Residue changes at the interface between a helical minibinder and a nuclear transport factor 2 family protein

The binder covers a surface of the target, a nuclear transport factor 2 family protein, built from neighboring strands, the loops beside them and the C-terminal end of the chain. This surface is mixed in character. A small nonpolar patch lies at its center, arginines and glutamates are spread around it, and an exposed tryptophan closes the chain at one edge. The binder is a minibinder of 84 residues that meets this surface mostly with its first, second and fourth helices.

The target sequence is: MSDTPEKKGPAKPRREDVSSPDAIINAFYDTISGPAGPRNWYRERSLYLEGARLIPIGNRVHKEGELQIMTVDQWIEDAKGYLEENDFYEAEIVRKTHAYGNLLQAFSTYETRKDPKGAPIARGINSIQLLKKGGRWWIVNVMWDNESRSNPIPEEFLPYLW

The starting design is: KLTPEEFAEYLKNAAKEYLKLRKAAKKGKYKDSEEVEFGAYYLERVGRYYFRAFGLEPSEELLKLFEDYENNAEELLEWFIKNL

Predicted complex (target, then binder):
Amino acid sequence: MSDTPEKKGPAKPRREDVSSPDAIINAFYDTISGPAGPRNWYRERSLYLEGARLIPIGNRVHKEGELQIMTVDQWIEDAKGYLEENDFYEAEIVRKTHAYGNLLQAFSTYETRKDPKGAPIARGINSIQLLKKGGRWWIVNVMWDNESRSNPIPEEFLPYLW
Amino acid sequence: KLTPEEFAEYLKNAAKEYLKLRKAAKKGKYKDSEEVEFGAYYLERVGRYYFRAFGLEPSEELLKLFEDYENNAEELLEWFIKNL
């Protein structure tokens, strides 16, 4: 009976996760990072505005010519299979932002690792759109692409103090 | 901020990890070919940056490995392990 009531609105956030753009972007990476095993999906959902979309662009996540525009729940279902069986650590290495009023857009360069102290196994950029509304920050949209030989990350989005 | 010595150690350790991954893939023990190829790409790009950032000159041997890293990935990785 009471197991059906989760359609009454977004998951309640940790206040510190949604208090600033920096906090919510850090939470965005933190929620998916860890050793193989389930993540705190309630915390994950709490970051996103209702109707938010996650859009992987890179060829390795799509069949040729097909684009997935996922809801948060669709993305979580896709991620569970991999994250429950694999160590996965993703961290931001550079951020470029533009802000106007309650709108913020970030190009957030990430590195993916299987060991947080090891070498990266992938890099890419998340285009993250944020909104300040109702006294908190929300993720509205995330679109990302992966680095490859044919798609190198421009140096302006890499740490020049490396 | 890394010193040149710390960065070199980072690159050497990364090369060891990527070589291990590449050898595992050859034995069929690792299936993600894109992750394997990322390591060679990353080391070529970040390796070139290391020399540029610290005002160092790659040897002629290393430059040849950089120029054709896709066909010389294992040798490039081994170069970093042995010489850096």

Everything reported here, structures and outcomes alike, comes from computer prediction, and no experiment has tested it.

In the starting model, binder residue Phe38 in helix 2 lies over target residues Pro120, Ile121, Ala122 and Arg123. Nearby in the same helix, Glu34 pairs with target Arg60, Glu35 with Lys114, Arg45 with Glu147 and Arg52 with Glu155. Helix 1 contributes Glu17 and Tyr18, which sit at target Ala119, and Phe7, which rests on target Trp162. In helix 4, Glu70 pairs with target Arg149. Each variant below is made from the best design so far and compared with it.

The first variant carries F38L, in the middle of helix 2. It is far inferior by the score, and the starting design remains the best design so far. Phe38 covers target Pro120, Ile121, Ala122 and Arg123, whereas the position of Leu38 is too uncertain in the model for any contact to be read. Leucine is also nonpolar, but it is smaller and has no aromatic ring, so it probably fills this patch less well.

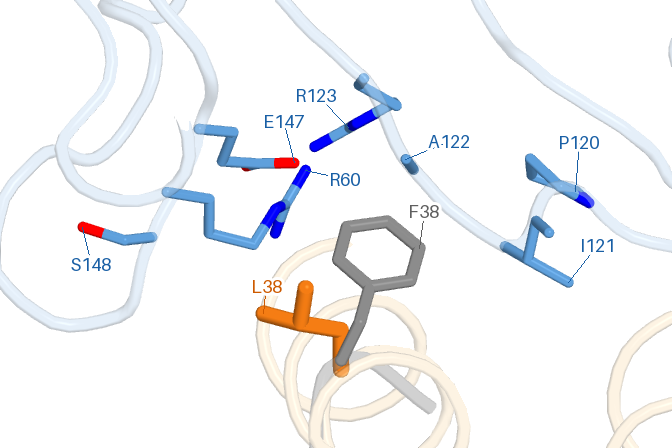
F38L at binder position 38, with the old side chain in gray, the new one in orange and target residues including Pro120, Ile121, Ala122 and Arg123 in blue. Only one of the repeated predictions is pictured each time, with dashes for its possible hydrogen bonds; a bond that most other predictions lack is treated as absent in the text.

The next variant carries E34Y, one helical turn before Phe38. The modelled interface improves, and this variant becomes the best design so far. Glu34 forms a salt bridge with target Arg60. Tyr34 still lies against Arg60, but also reaches Ala122, Asn146 and Glu147, and its side chain hydrogen-bonds to the backbone of Glu147. The neighboring binder residue Glu35 shifts its salt bridge from target Lys114 to Arg60, so the arginine keeps an acidic partner. The likely benefit is that a larger, aromatic side chain touches more of the target while still offering a polar group.

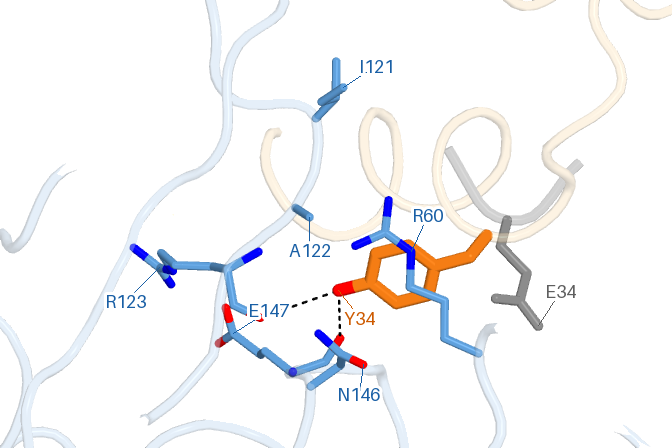
E34Y at binder position 34, with target residues Arg60, Ala122, Asn146 and Glu147 among those drawn.

P58I changes a loop residue of the binder that has no steady contact with the target. The substitution is predicted to be neutral, and the best design so far is kept. Ile58 does not reach the target either, which fits the lack of effect. Elsewhere in the model, the salt bridge between binder Arg52 and target Glu155 is no longer seen, with no clear cost to the prediction.

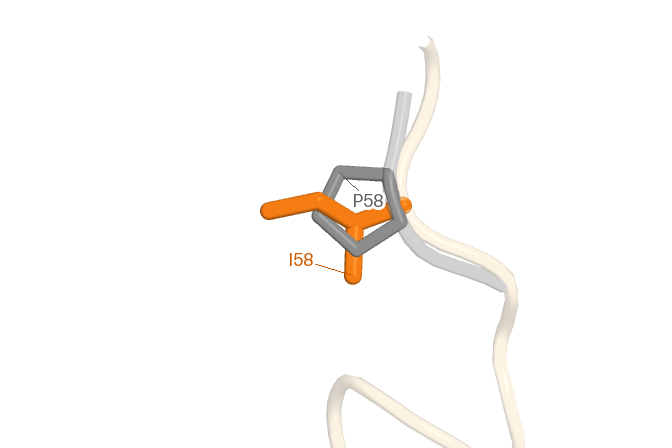
P58I in a binder loop, where no target residue is close enough to be drawn.

L2K lies near the start of the binder chain, beside target Trp162. The calculation neither favors nor disfavors it, so the best design so far does not change. Leu2 and Lys2 both rest against Trp162, although the adjacent binder residue Lys1 loses its own contact there. A plausible reading is that the long carbon chain of lysine can cover the tryptophan about as well as leucine does.

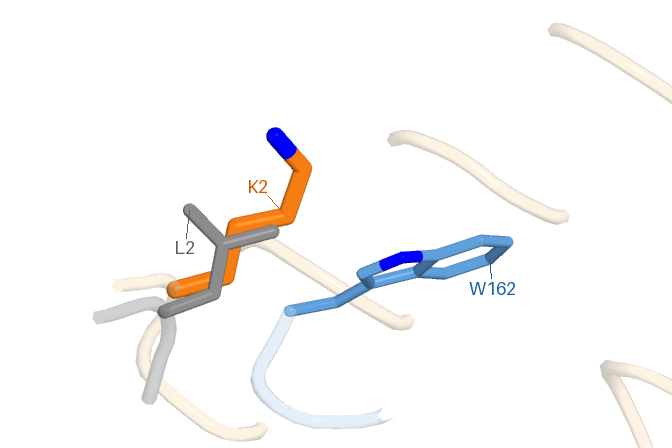
L2K at binder position 2, with target residue Trp162.

F38H returns to the middle of helix 2. This variant falls far behind in the prediction and is not carried forward. Where Phe38 touches target Pro120, Ile121, Ala122 and Arg123, His38 keeps only Ile121 and Ala122. The hydrogen bond between binder Tyr41 and target Glu147 also disappears. Histidine retains a ring, but a smaller and more polar one, which probably suits this largely nonpolar patch poorly.

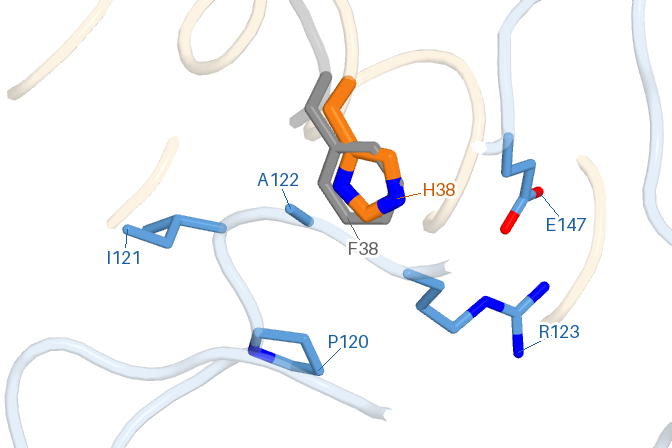
F38H at binder position 38, with target residues including Pro120, Ile121, Ala122 and Arg123.

A14E places a longer, acidic side chain in helix 1, close to target Ala119. It is predicted to be strongly deleterious, and the best design so far stands. Ala14 makes only slight contact with Ala119, while Glu14 presses against it more fully. More contact does not mean a better prediction here, perhaps because a charged group is set against a small nonpolar residue. The contacts alone do not account for the size of the loss.

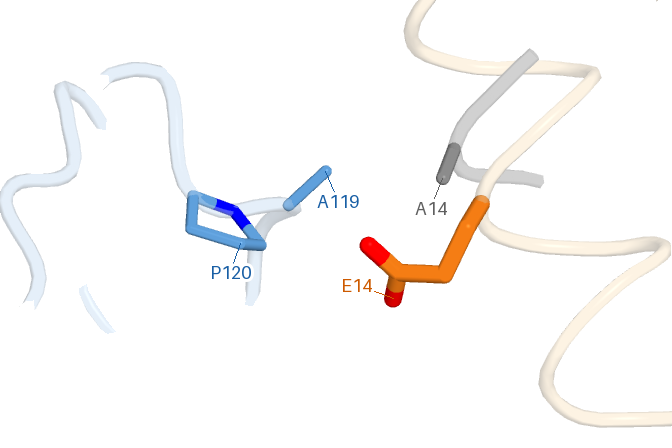
A14E at binder position 14, with target residues Ala119 and Pro120.

F7M is a substitution in helix 1, at the edge of the interface formed by target Trp162. The score stays about level, and the best design so far is retained. Phe7 and Met7 both lie against the tryptophan. The salt bridge from binder Arg52 to target Glu155 is absent from this model, again without a clear penalty. Both side chains are large and nonpolar, which may be all that this contact requires.

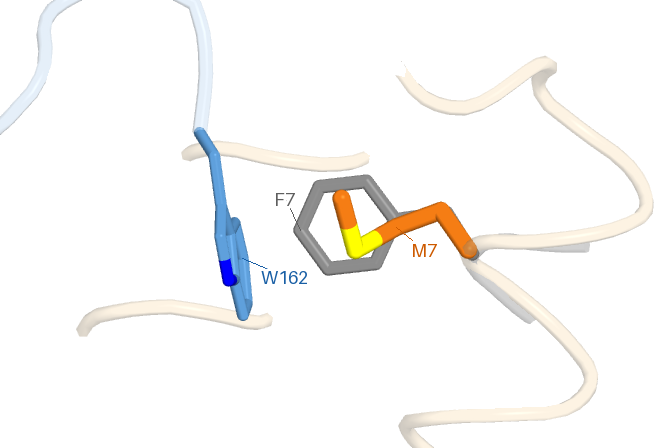
F7M at binder position 7, with target residue Trp162.

The following variant combines F7M with F66M, the latter in helix 3. Together they leave the prediction essentially unchanged, and the best design so far remains in place. Met7 again rests on target Trp162 as Phe7 does. Neither Phe66 nor Met66 has a steady contact with the target, so the interface offers no reason to expect a shift from that position.

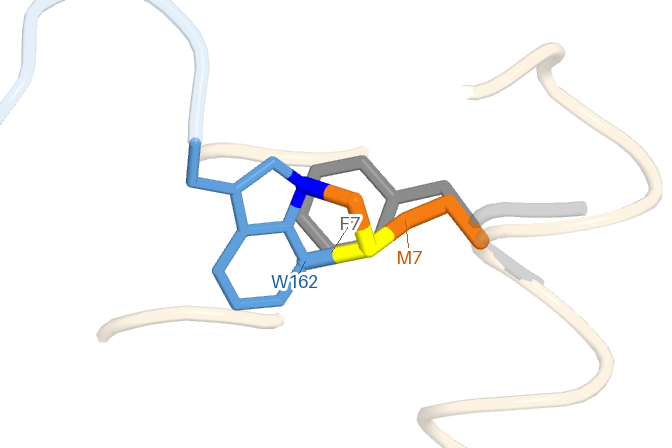
F7M in the variant that also carries F66M, with target residue Trp162.

E17Q alters a helix 1 residue that faces the target loop at Gly118 and Ala119. This variant comes out ahead in the prediction and becomes the best design so far. Glu17 touches both residues, and its side chain hydrogen-bonds to the backbone of Ala119. Gln17 keeps that hydrogen bond and the contact with Ala119, but gives up Gly118. Glutamine is nearly the same size as glutamate but uncharged, so the gain may come from removing a charge that has no basic partner among the modelled contacts.

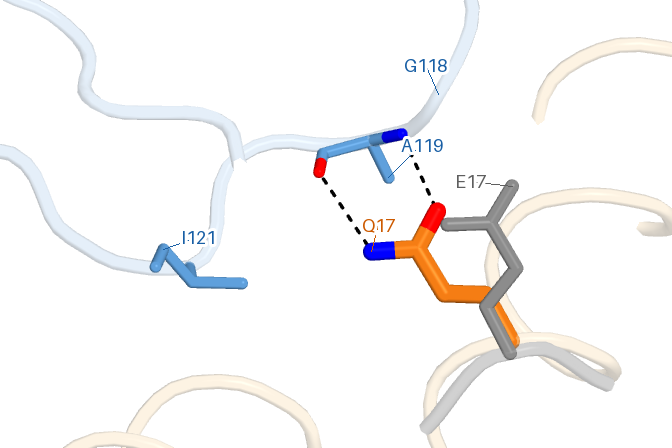
E17Q at binder position 17, with target residues Gly118, Ala119 and Ile121.

Two helix 1 substitutions, F7M and L21M, are made together in the next variant. The pair is predicted to be beneficial, and both changes enter the best design so far. Met7 takes over the contact of Phe7 with target Trp162. Leu21 has no steady contact with the target, whereas Met21 lies against Ile121, where its longer, flexible side chain may reach further. F7M alone was neutral in an earlier background, which points toward position 21, but L21M is not tested by itself and the credit cannot be assigned firmly.

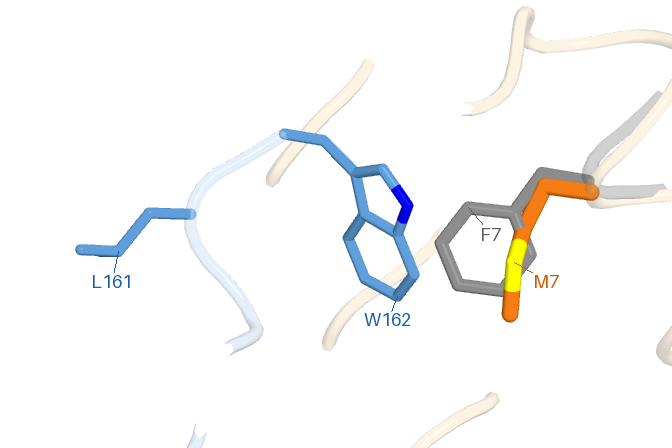
F7M in the variant that also carries L21M, with target residues Leu161 and Trp162.

A53R introduces a long, basic side chain near the end of helix 2, beside target Trp162. The calculation shows no real preference, and the best design so far is unchanged. Ala53 rests on the tryptophan, while Arg53 makes only slight contact with it. Other binder residues also touch Trp162, which may be why weakening this one contact costs little.

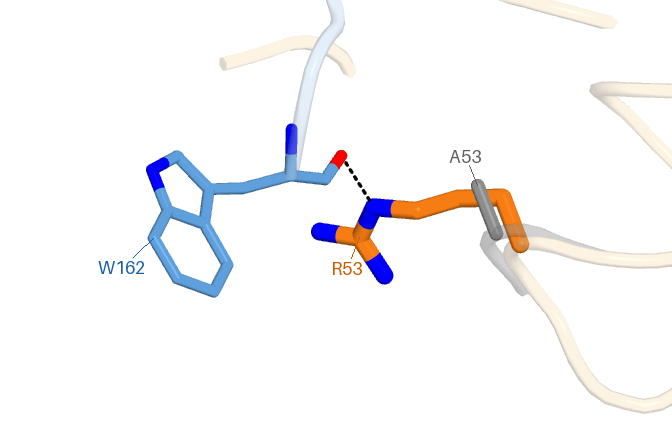
A53R at binder position 53, with target residue Trp162.

E35W replaces an acidic residue of helix 2 with a large aromatic one. It is heavily disfavored by the calculation, and the best design so far is kept. Glu35 pairs with target Arg60 and touches Ile121. Trp35 keeps Ile121 and adds Tyr82, but cannot form the salt bridge, and the one between binder Asp32 and Arg60 is lost as well. The added nonpolar contact apparently does not make up for leaving the arginine without these acidic partners.

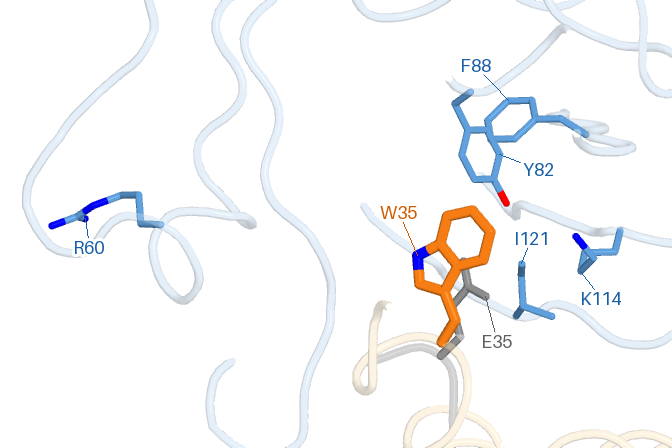
E35W at binder position 35, with target residues including Arg60, Tyr82 and Ile121.

The next variant joins A14E with M21F, both in helix 1. The modelled interface deteriorates markedly, so neither change is carried forward. Glu14 again presses on target Ala119, which Ala14 only grazes. Phe21 barely meets Ile121, where Met21 makes a fuller contact, while binder Gln17 gains a contact with Gly118. A14E was strongly deleterious by itself in an earlier background and could explain much of the loss. The separate effect of M21F remains unknown.

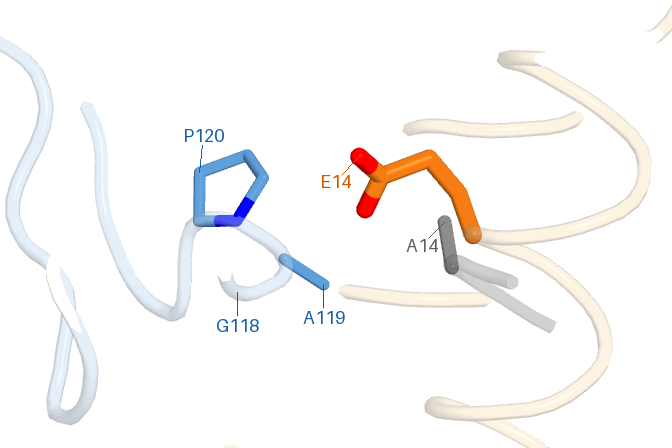
A14E in the variant that also carries M21F, with target residues Gly118, Ala119 and Pro120.

E70K reverses the charge of a helix 4 residue that faces target Arg149. The outcome is neutral by the score, and the best design so far holds its place. Glu70 forms a salt bridge with Arg149, whereas Lys70, carrying the same charge as the arginine, has no steady contact with the target. Binder Tyr69 gains a hydrogen bond to Arg149, which may offset part of what is lost.

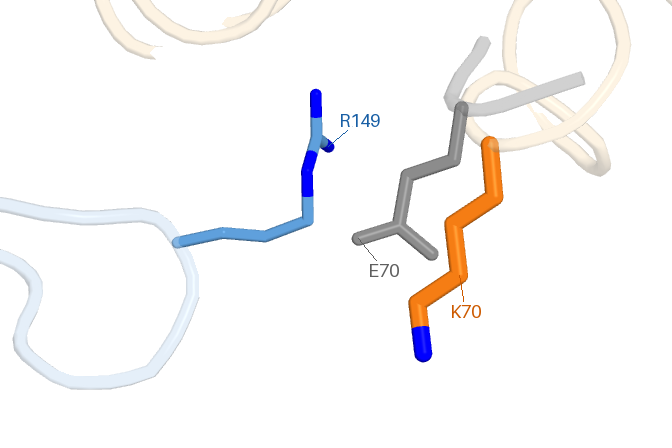
E70K at binder position 70, with target residue Arg149.

L2M exchanges one nonpolar side chain for another near the start of the binder. It is predicted to make no meaningful difference, and the best design so far stays as it is. Leu2 and Met2 each make only slight contact with target Trp162, in keeping with their similar size and nonpolar character.

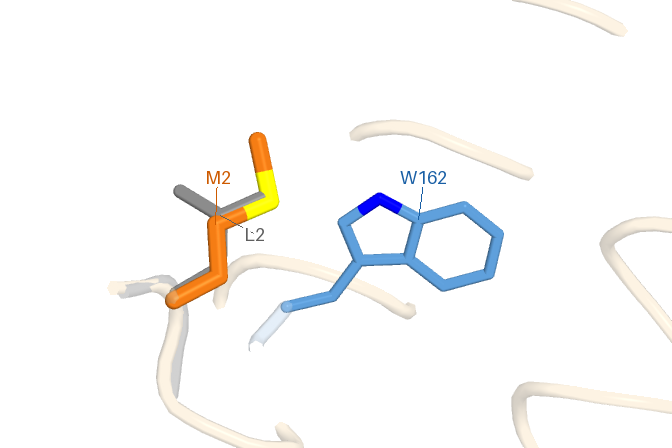
L2M at binder position 2, with target residue Trp162.

The overall best is therefore the design carrying E34Y, E17Q, F7M and L21M. It is far superior to the starting design by the score, and its predicted interface is modelled with confidence.

The final design is: KLTPEEMAEYLKNAAKQYLKMRKAAKKGKYKDSYEVEFGAYYLERVGRYYFRAFGLEPSEELLKLFEDYENNAEELLEWFIKNL

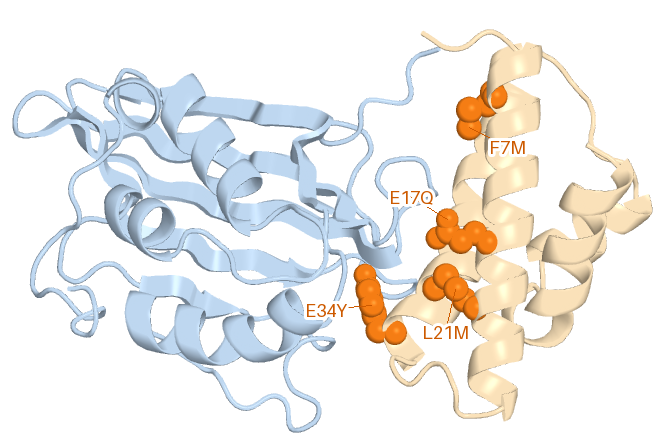
The whole final complex, with the target in pale blue, the binder in pale orange and the side chains that differ from the starting design as orange spheres.

For this target, the predictions favor a binder whose second helix carries the center of the interface. Position 38 needs phenylalanine over target Pro120, Ile121, Ala122 and Arg123, since both the smaller leucine and the more polar histidine are strongly disfavored. Position 34 favors tyrosine over glutamate, provided that an acidic residue nearby still pairs with Arg60. Position 35 fills that role as glutamate, and tryptophan there is a poor exchange. Along helix 1, position 17 favors uncharged glutamine over glutamate beside Ala119, and position 14 favors alanine over glutamate. Methionine at position 21 probably helps through Ile121, though it was tested only alongside other changes.

The edge at Trp162 is more forgiving. Position 7 accepts phenylalanine or methionine, position 2 accepts leucine, lysine or methionine, and position 53 accepts alanine or arginine. Position 70 tolerates a reversed charge despite its salt bridge with Arg149. Binder residues Tyr18, Tyr41, Tyr42, Arg45 and Tyr49 also make contacts in the final model, but none was varied, so their importance remains open. The main things to avoid are shrinking or polarizing the side chain at position 38, placing an acidic group at position 14, and giving up the acidic partner of Arg60 for extra nonpolar contact.